User: The target is an acylphosphatase from Chlamydiota: MKGSLELHAIVHGRVQGVCFRATVTQHANSLGVLGTVKNLPDGTVEIYAQGLQKQLNDLLDLLVRDPGYGSVSSINKSFSEATSLFTDFNVVY

The starting nanobody is: EVQLQASGGGFVQPGGSLRLSCAASGAPSNVNFMGWFRQAPGKEREFVSAISIIIPDTHYYADSVKGRFTISRDNSKNTVYLQMNSLRAEDTATYYCAWFRYLNPSSGYAYWGQGTQVTVSS

Here is the predicted structure of the unmutated complex.
Amino acid sequence: MKGSLELHAIVHGRVQGVCFRATVTQHANSLGVLGTVKNLPDGTVEIYAQGLQKQLNDLLDLLVRDPGYGSVSSINKSFSEATSLFTDFNVVY
Amino acid sequence: EVQLQASGGGFVQPGGSLRLSCAASGAPSNVNFMGWFRQAPGKEREFVSAISIIIPDTHYYADSVKGRFTISRDNSKNTVYLQMNSLRAEDTATYYCAWFRYLNPSSGYAYWGQGTQVTVSS
Repeated sequence: MKGSLELHAIVHGRVQGVCFRATVTQHANSLGVLGTVKNLPDGTVEIYAQGLQKQLNDLLDLLVRDPGYGSVSSINKSFSEATSLFTDFNVVY
Repeated sequence: EVQLQASGGGFVQPGGSLRLSCAASGAPSNVNFMGWFRQAPGKEREFVSAISIIIPDTHYYADSVKGRFTISRDNSKNTVYLQMNSLRAEDTATYYCAWFRYLNPSSGYAYWGQGTQVTVSS
């Protein structure tokens, strides 16, 4: 689909054990963003998200401004062309 | 029952302006946006613009219309508008208003209205 990007983000901070994946899912759903969120063994959270550049930027801003009970110290992010479309936004284990 | 009716289309010269209106009735569920898609003959339906009904003051535009089109909403009337300025021949299409969950029309969660024709020609 034309204009759709894929965000790959690694979120650092107090982001595990604080319902952060549920917070990410709520924000993604509100923005109409498709993808996944997953806890990684190193204590970070991995996000794949697909949408327009502005939708994805809005998601990243919400994660920093409204992380729920956690806190975000940094986000490593990259954007690429979306090639395999997600159909919803899910927590992955 | 959800019903949507787009109006305001017409014939206009390149560089002209049109304002589309969409009147909606009913109570849709599981949607996040109200906005506009368009379809030219022989082409797939494509996203034009959306206004979030969940997050205040949040609007999205396709790159091809950004800076030329402005979406707005009358909150009291469930009416959305599309102000189209600096129209080009490639904007010629049937314009549909919709309630939808995702900006990708293939994602499935949308209530579609009847379209209104916009023709940009000299």

Where does it sit?

Advisor: It covers the target's helical residues Asn29 to Leu31, the following Gly32 and Leu34, and a stretch from Leu52 into the helix bearing Lys54, Gln55 and Asp58. All three CDR loops take part, as do the binder's framework residues Phe47 and Tyr60. Numbering is sequential along each chain. Every structure and outcome here is a prediction, and none comes from measurement.

User: What does leucine in place of Ile55 do in the binder's CDR2?

Advisor: It is predicted to strengthen binding. Both side chains rest against target Ser30 and Leu31, so the contacts alone do not explain the gain. Leucine branches farther from the backbone and may fit this helix more comfortably. This variant becomes the parent sequence, the best so far and the basis for further edits.

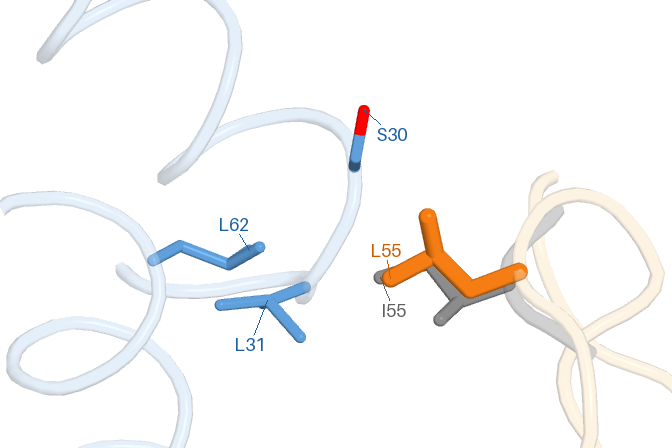
Leucine in place of Ile55 near target Ser30, Leu31 and Leu62, with the old side chain gray, the new one orange and target residues blue. The close-ups each come from a single predicted structure, whose polar contacts are dashed; the text goes by what most predictions agree on, which may be fewer bonds.

User: How about aspartate in place of Asn32, with arginine in place of Tyr102?

Advisor: That is a large predicted loss. In the parent sequence, Asn32 of CDR1 hydrogen-bonds to the backbone of target Asn29, and Tyr102 of CDR3 lies against target Gly32 and Leu34. The variant cannot be placed reliably on the target. Either new charge could be responsible, and neither is kept.

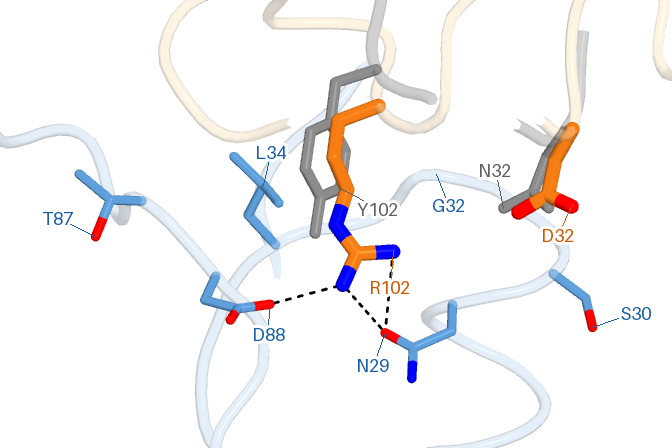
Aspartate in place of Asn32 and arginine in place of Tyr102, near target Asn29, Gly32 and Leu34.

User: And methionine in place of Asn32, with arginine in place of Thr58?

Advisor: This variant is expected to be a much weaker binder. Methionine lacks the amide that bonds to target Asn29, while arginine adds bulk and charge where CDR2's Thr58 only grazes target Asp58. No trustworthy arrangement emerges, and the two effects cannot be separated. The parent sequence stands.

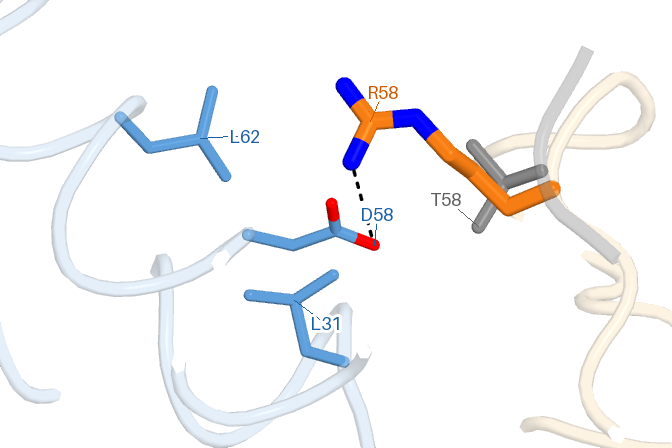
Arginine in place of Thr58, near target Leu31, Asp58 and Leu62.

User: What about aspartate in place of Asn32 alone?

Advisor: It is computed to be strongly unfavorable, leaving the binder without a dependable position. Aspartate has nearly the shape of asparagine, but its charged side chain cannot donate a hydrogen bond. The backbone of target Asn29 may need a donor here, which would also fit the methionine variant. Asn32 stays.

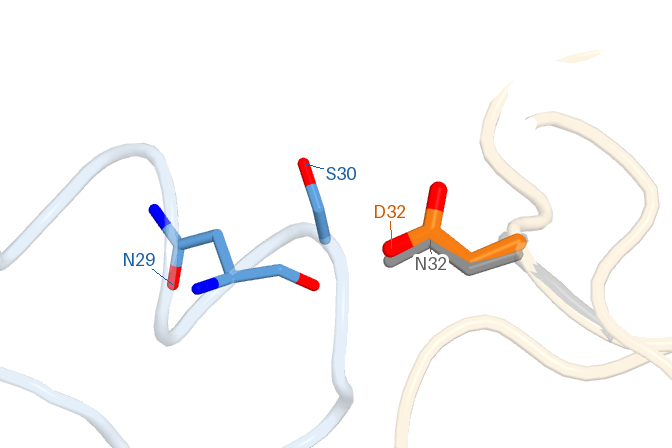
Aspartate in place of Asn32, drawn in the parent's pose beside target Asn29 and Ser30.

User: What happens with methionine in place of Tyr102?

Advisor: The predicted effect is negative. Methionine still meets target Gly32 and Leu34, as tyrosine does. A flat ring probably covers the backbone exposed at a glycine better than a flexible chain can, and Tyr102 is retained.

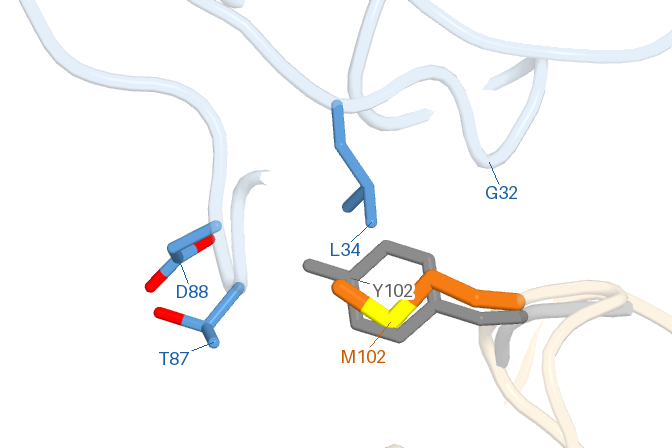
Methionine in place of Tyr102, near target Gly32, Leu34, Thr87 and Asp88.

User: And isoleucine in place of Leu55, with alanine in place of Pro105?

Advisor: The pair is predicted to weaken binding. Isoleucine keeps leucine's contact with target Leu31 but here loses Ser30. At CDR3 position 105, neither proline nor alanine touches the target consistently. The loss agrees with the earlier preference for Leu55, though alanine may contribute. Both edits are dropped.

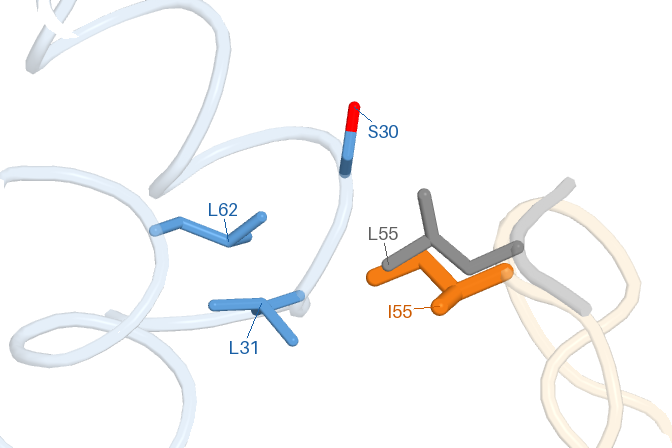
Isoleucine in place of Leu55, near target Ser30, Leu31 and Leu62.

User: What about leucine in place of Pro105?

Advisor: This is a predicted gain. Neither residue holds a lasting contact with the target, so the contacts offer no explanation. Proline restricts the backbone, and leucine might let CDR3 settle differently. Leu105 joins Leu55 in the parent sequence.

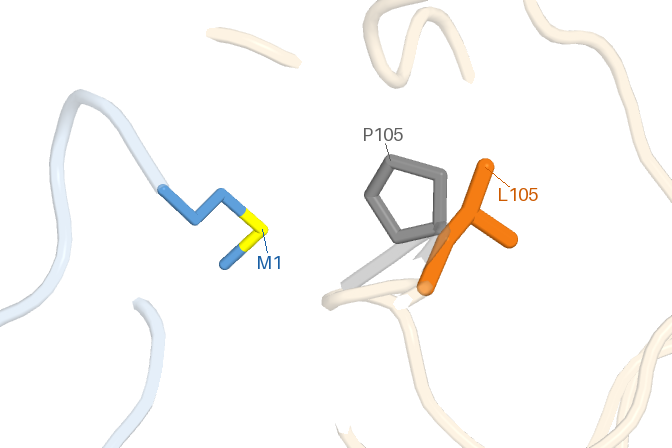
Leucine in place of Pro105, with target Met1.

User: How does leucine in place of Ile54 fare?

Advisor: It is predicted to weaken binding sharply. Ile54 of CDR2 only brushes target Ser30, yet with leucine the binder has no well-defined placement. So light a contact hardly accounts for the loss, which may instead involve the shape of the loop. Ile54 stays.

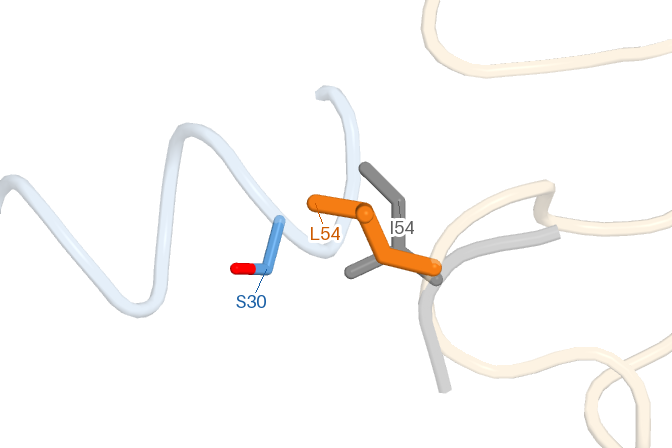
Leucine in place of Ile54, beside target Ser30.

User: And glutamate in place of Leu103?

Advisor: The predicted effect is strongly negative. Leu103 of CDR3 nestles against target Met1, Leu52 and Gln55, whereas the variant finds no convincing fit. Burying a carboxylate against this largely nonpolar patch is probably costly. The edit is set aside.

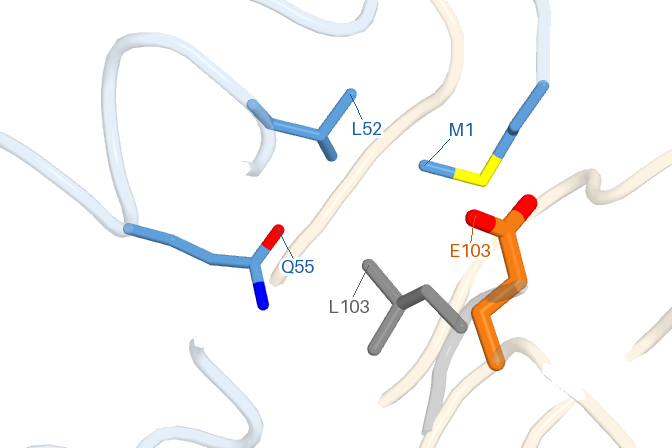
Glutamate in place of Leu103, drawn in the parent's pose near target Met1, Leu52 and Gln55.

User: What does glutamine in place of Ile54 do?

Advisor: It is computed to be unfavorable, though less so than leucine. Glutamine actually makes fuller contact with target So30's side of the helix than isoleucine does. Both replacements lack isoleucine's branch next to the backbone, which may help hold CDR2 in shape. The parent sequence is unchanged.

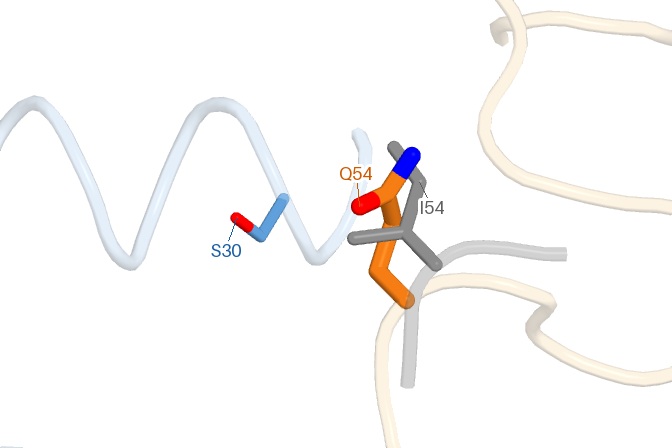
Glutamine in place of Ile54, beside target Ser30.

User: How about leucine in place of Arg101, with valine in place of Tyr102?

Advisor: This variant is expected to be a far weaker binder. Arg101 lightly touches target Asn29 and Gly32, while leucine makes no regular contact. Valine keeps target Gly32 but loses Leu34. A new hydrogen bond from binder Ser107 to the backbone of target Thr87 does not make up the difference. Losing the ring plausibly matters, but the edits are not separated here, and neither is kept.

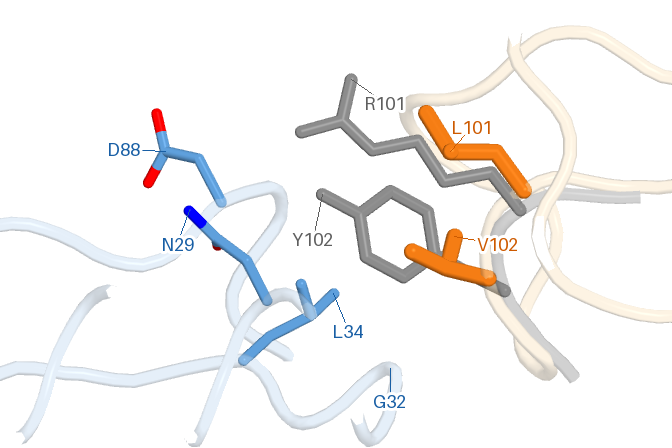
Leucine in place of Arg101 and valine in place of Tyr102, near target Asn29, Gly32, Leu34 and Asp88.

User: And valine in place of Leu103, with leucine in place of Asn104?

Advisor: Together they are computed to be favorable. Valine holds on to target Leu52 and Gln55 while giving up Met1. Where Asn104 meets only target Met1, leucine also reaches Ser4, Gln50, Gly51 and Leu85. Elsewhere, binder Leu105 now leans on target Leu34 and Thr87, and binder Ile54 closes onto target Ser30, although binder Phe33 leaves target Leu31. Broader nonpolar packing by CDR3 is a likely reason, but the credit belongs to the pair. Both enter the parent sequence.

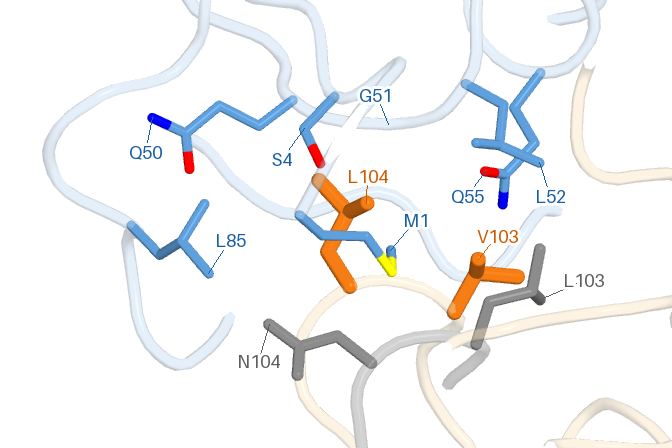
Valine in place of Leu103 and leucine in place of Asn104, among target Met1, Ser4, Gln50, Gly51, Leu52, Gln55 and Leu85.

User: What about isoleucine in place of Val31?

Advisor: Predicted binding is about the same. Neither side chain at this CDR1 position engages the target steadily, so the extra carbon probably has little to act on. Val31 remains.

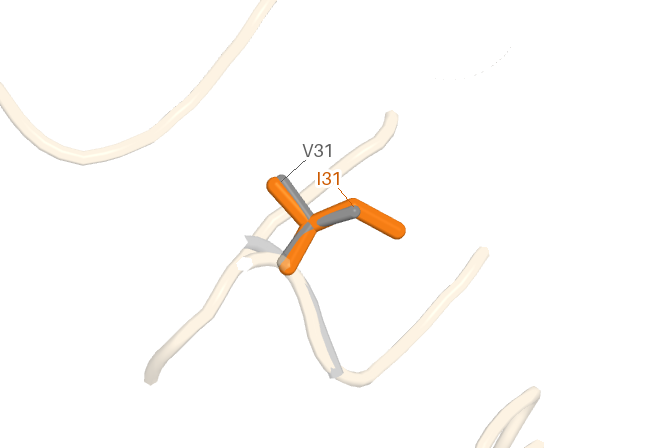
Isoleucine in place of Val31, with no target residue near enough to draw.

User: And valine in place of Ile53?

Advisor: The computed effect is roughly neutral. This CDR2 position makes no persistent target contact with either residue. Binder Leu104 loses its touch on target Met1, apparently at little cost. The parent sequence keeps Ile53.

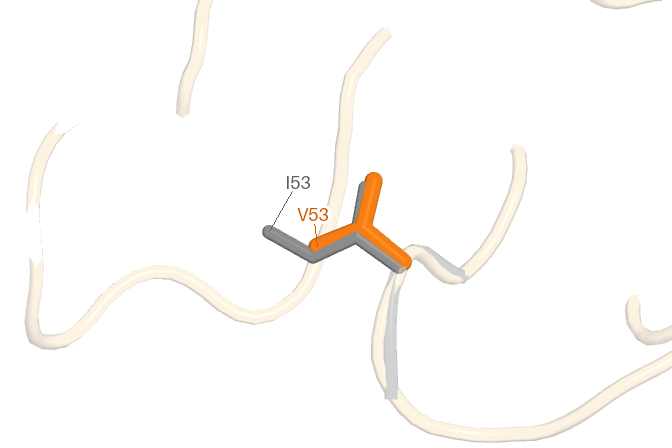
Valine in place of Ile53, with no target residue near enough to draw.

User: What does aspartate in place of His59 do?

Advisor: It leaves predicted binding essentially unchanged. His59 of CDR2 just skims target Lys54, while aspartate forms a hydrogen bond to it through the binder's backbone. An added bond need not help, perhaps because it replaces bonds to water. The edit is not carried forward.

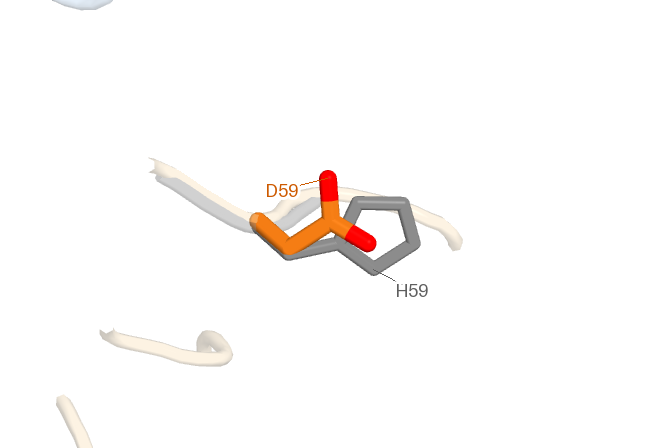
Aspartate in place of His59, with no target residue near enough to draw.

User: And histidine in place of Leu104?

Advisor: A large predicted loss follows. Histidine retains target Met1 and Ser4 but loses Gln50, Gly51 and Leu85. The binder shifts, and its Leu105 comes away from target Leu34 and Thr87. A rigid, polar ring seems to suit this recess less well than leucine, consistent with polar asparagine's limited reach there. Leu104 stays.

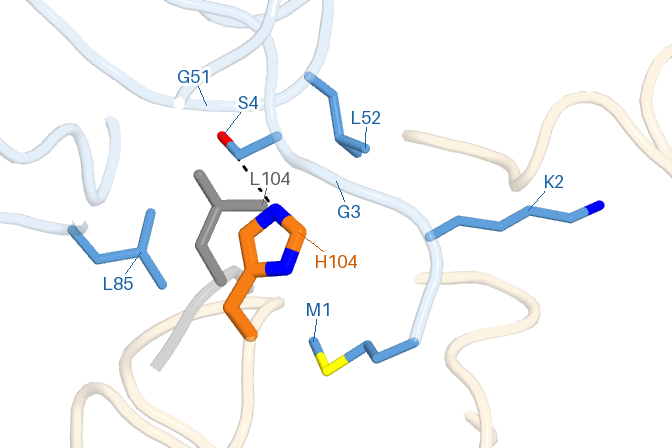
Histidine in place of Leu104, near target Met1, Ser4, Gly51, Leu52 and Leu85.

User: Which design comes out best overall?

Advisor: It carries leucine in place of Ile55, valine in place of Leu103, leucine in place of Asn104 and leucine in place of Pro105. It is expected to be a much stronger binder than the start, and its interface is predicted with confidence.

Its sequence is: EVQLQASGGGFVQPGGSLRLSCAASGAPSNVNFMGWFRQAPGKEREFVSAISIILPDTHYYADSVKGRFTISRDNSKNTVYLQMNSLRAEDTATYYCAWFRYVLLSSGYAYWGQGTQVTVSS

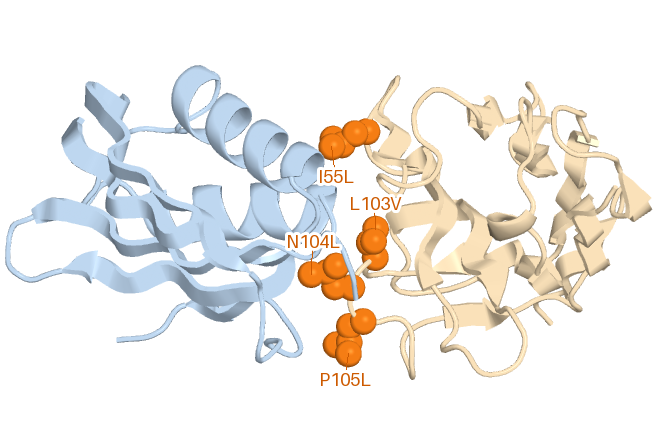
The whole final complex, with the target pale blue, the binder pale orange and the side chains that differ from the start as orange spheres.

User: What does this target want from a binder?

Advisor: The predictions favor a largely nonpolar CDR3. Aromatic Tyr102 covers target Gly32 and Leu34, and aliphatic Val103 meets target Leu52 and Gln55. Leu104 fits among target Met1, Ser4, Gln50, Gly51 and Leu85, while Leu105 lies against target Leu34 and Thr87.

They also favor a neutral amide at binder position 32 for the backbone of target Asn29, with binder Ile54 on target Ser30 and binder Leu55 on Ser30 and Leu31. In the framework, Phe47 contacts target Met1 and Leu52, and Tyr60 rests on target Lys54 and Gln55 while hydrogen-bonding to Asp58, though no variant tests either aromatic.

The predictions argue against aspartate at binder position 32, glutamate at 103, histidine at 104 and removing the ring at 102. They also discourage treating isoleucine and leucine as interchangeable, since position 54 prefers isoleucine and its neighbor prefers leucine.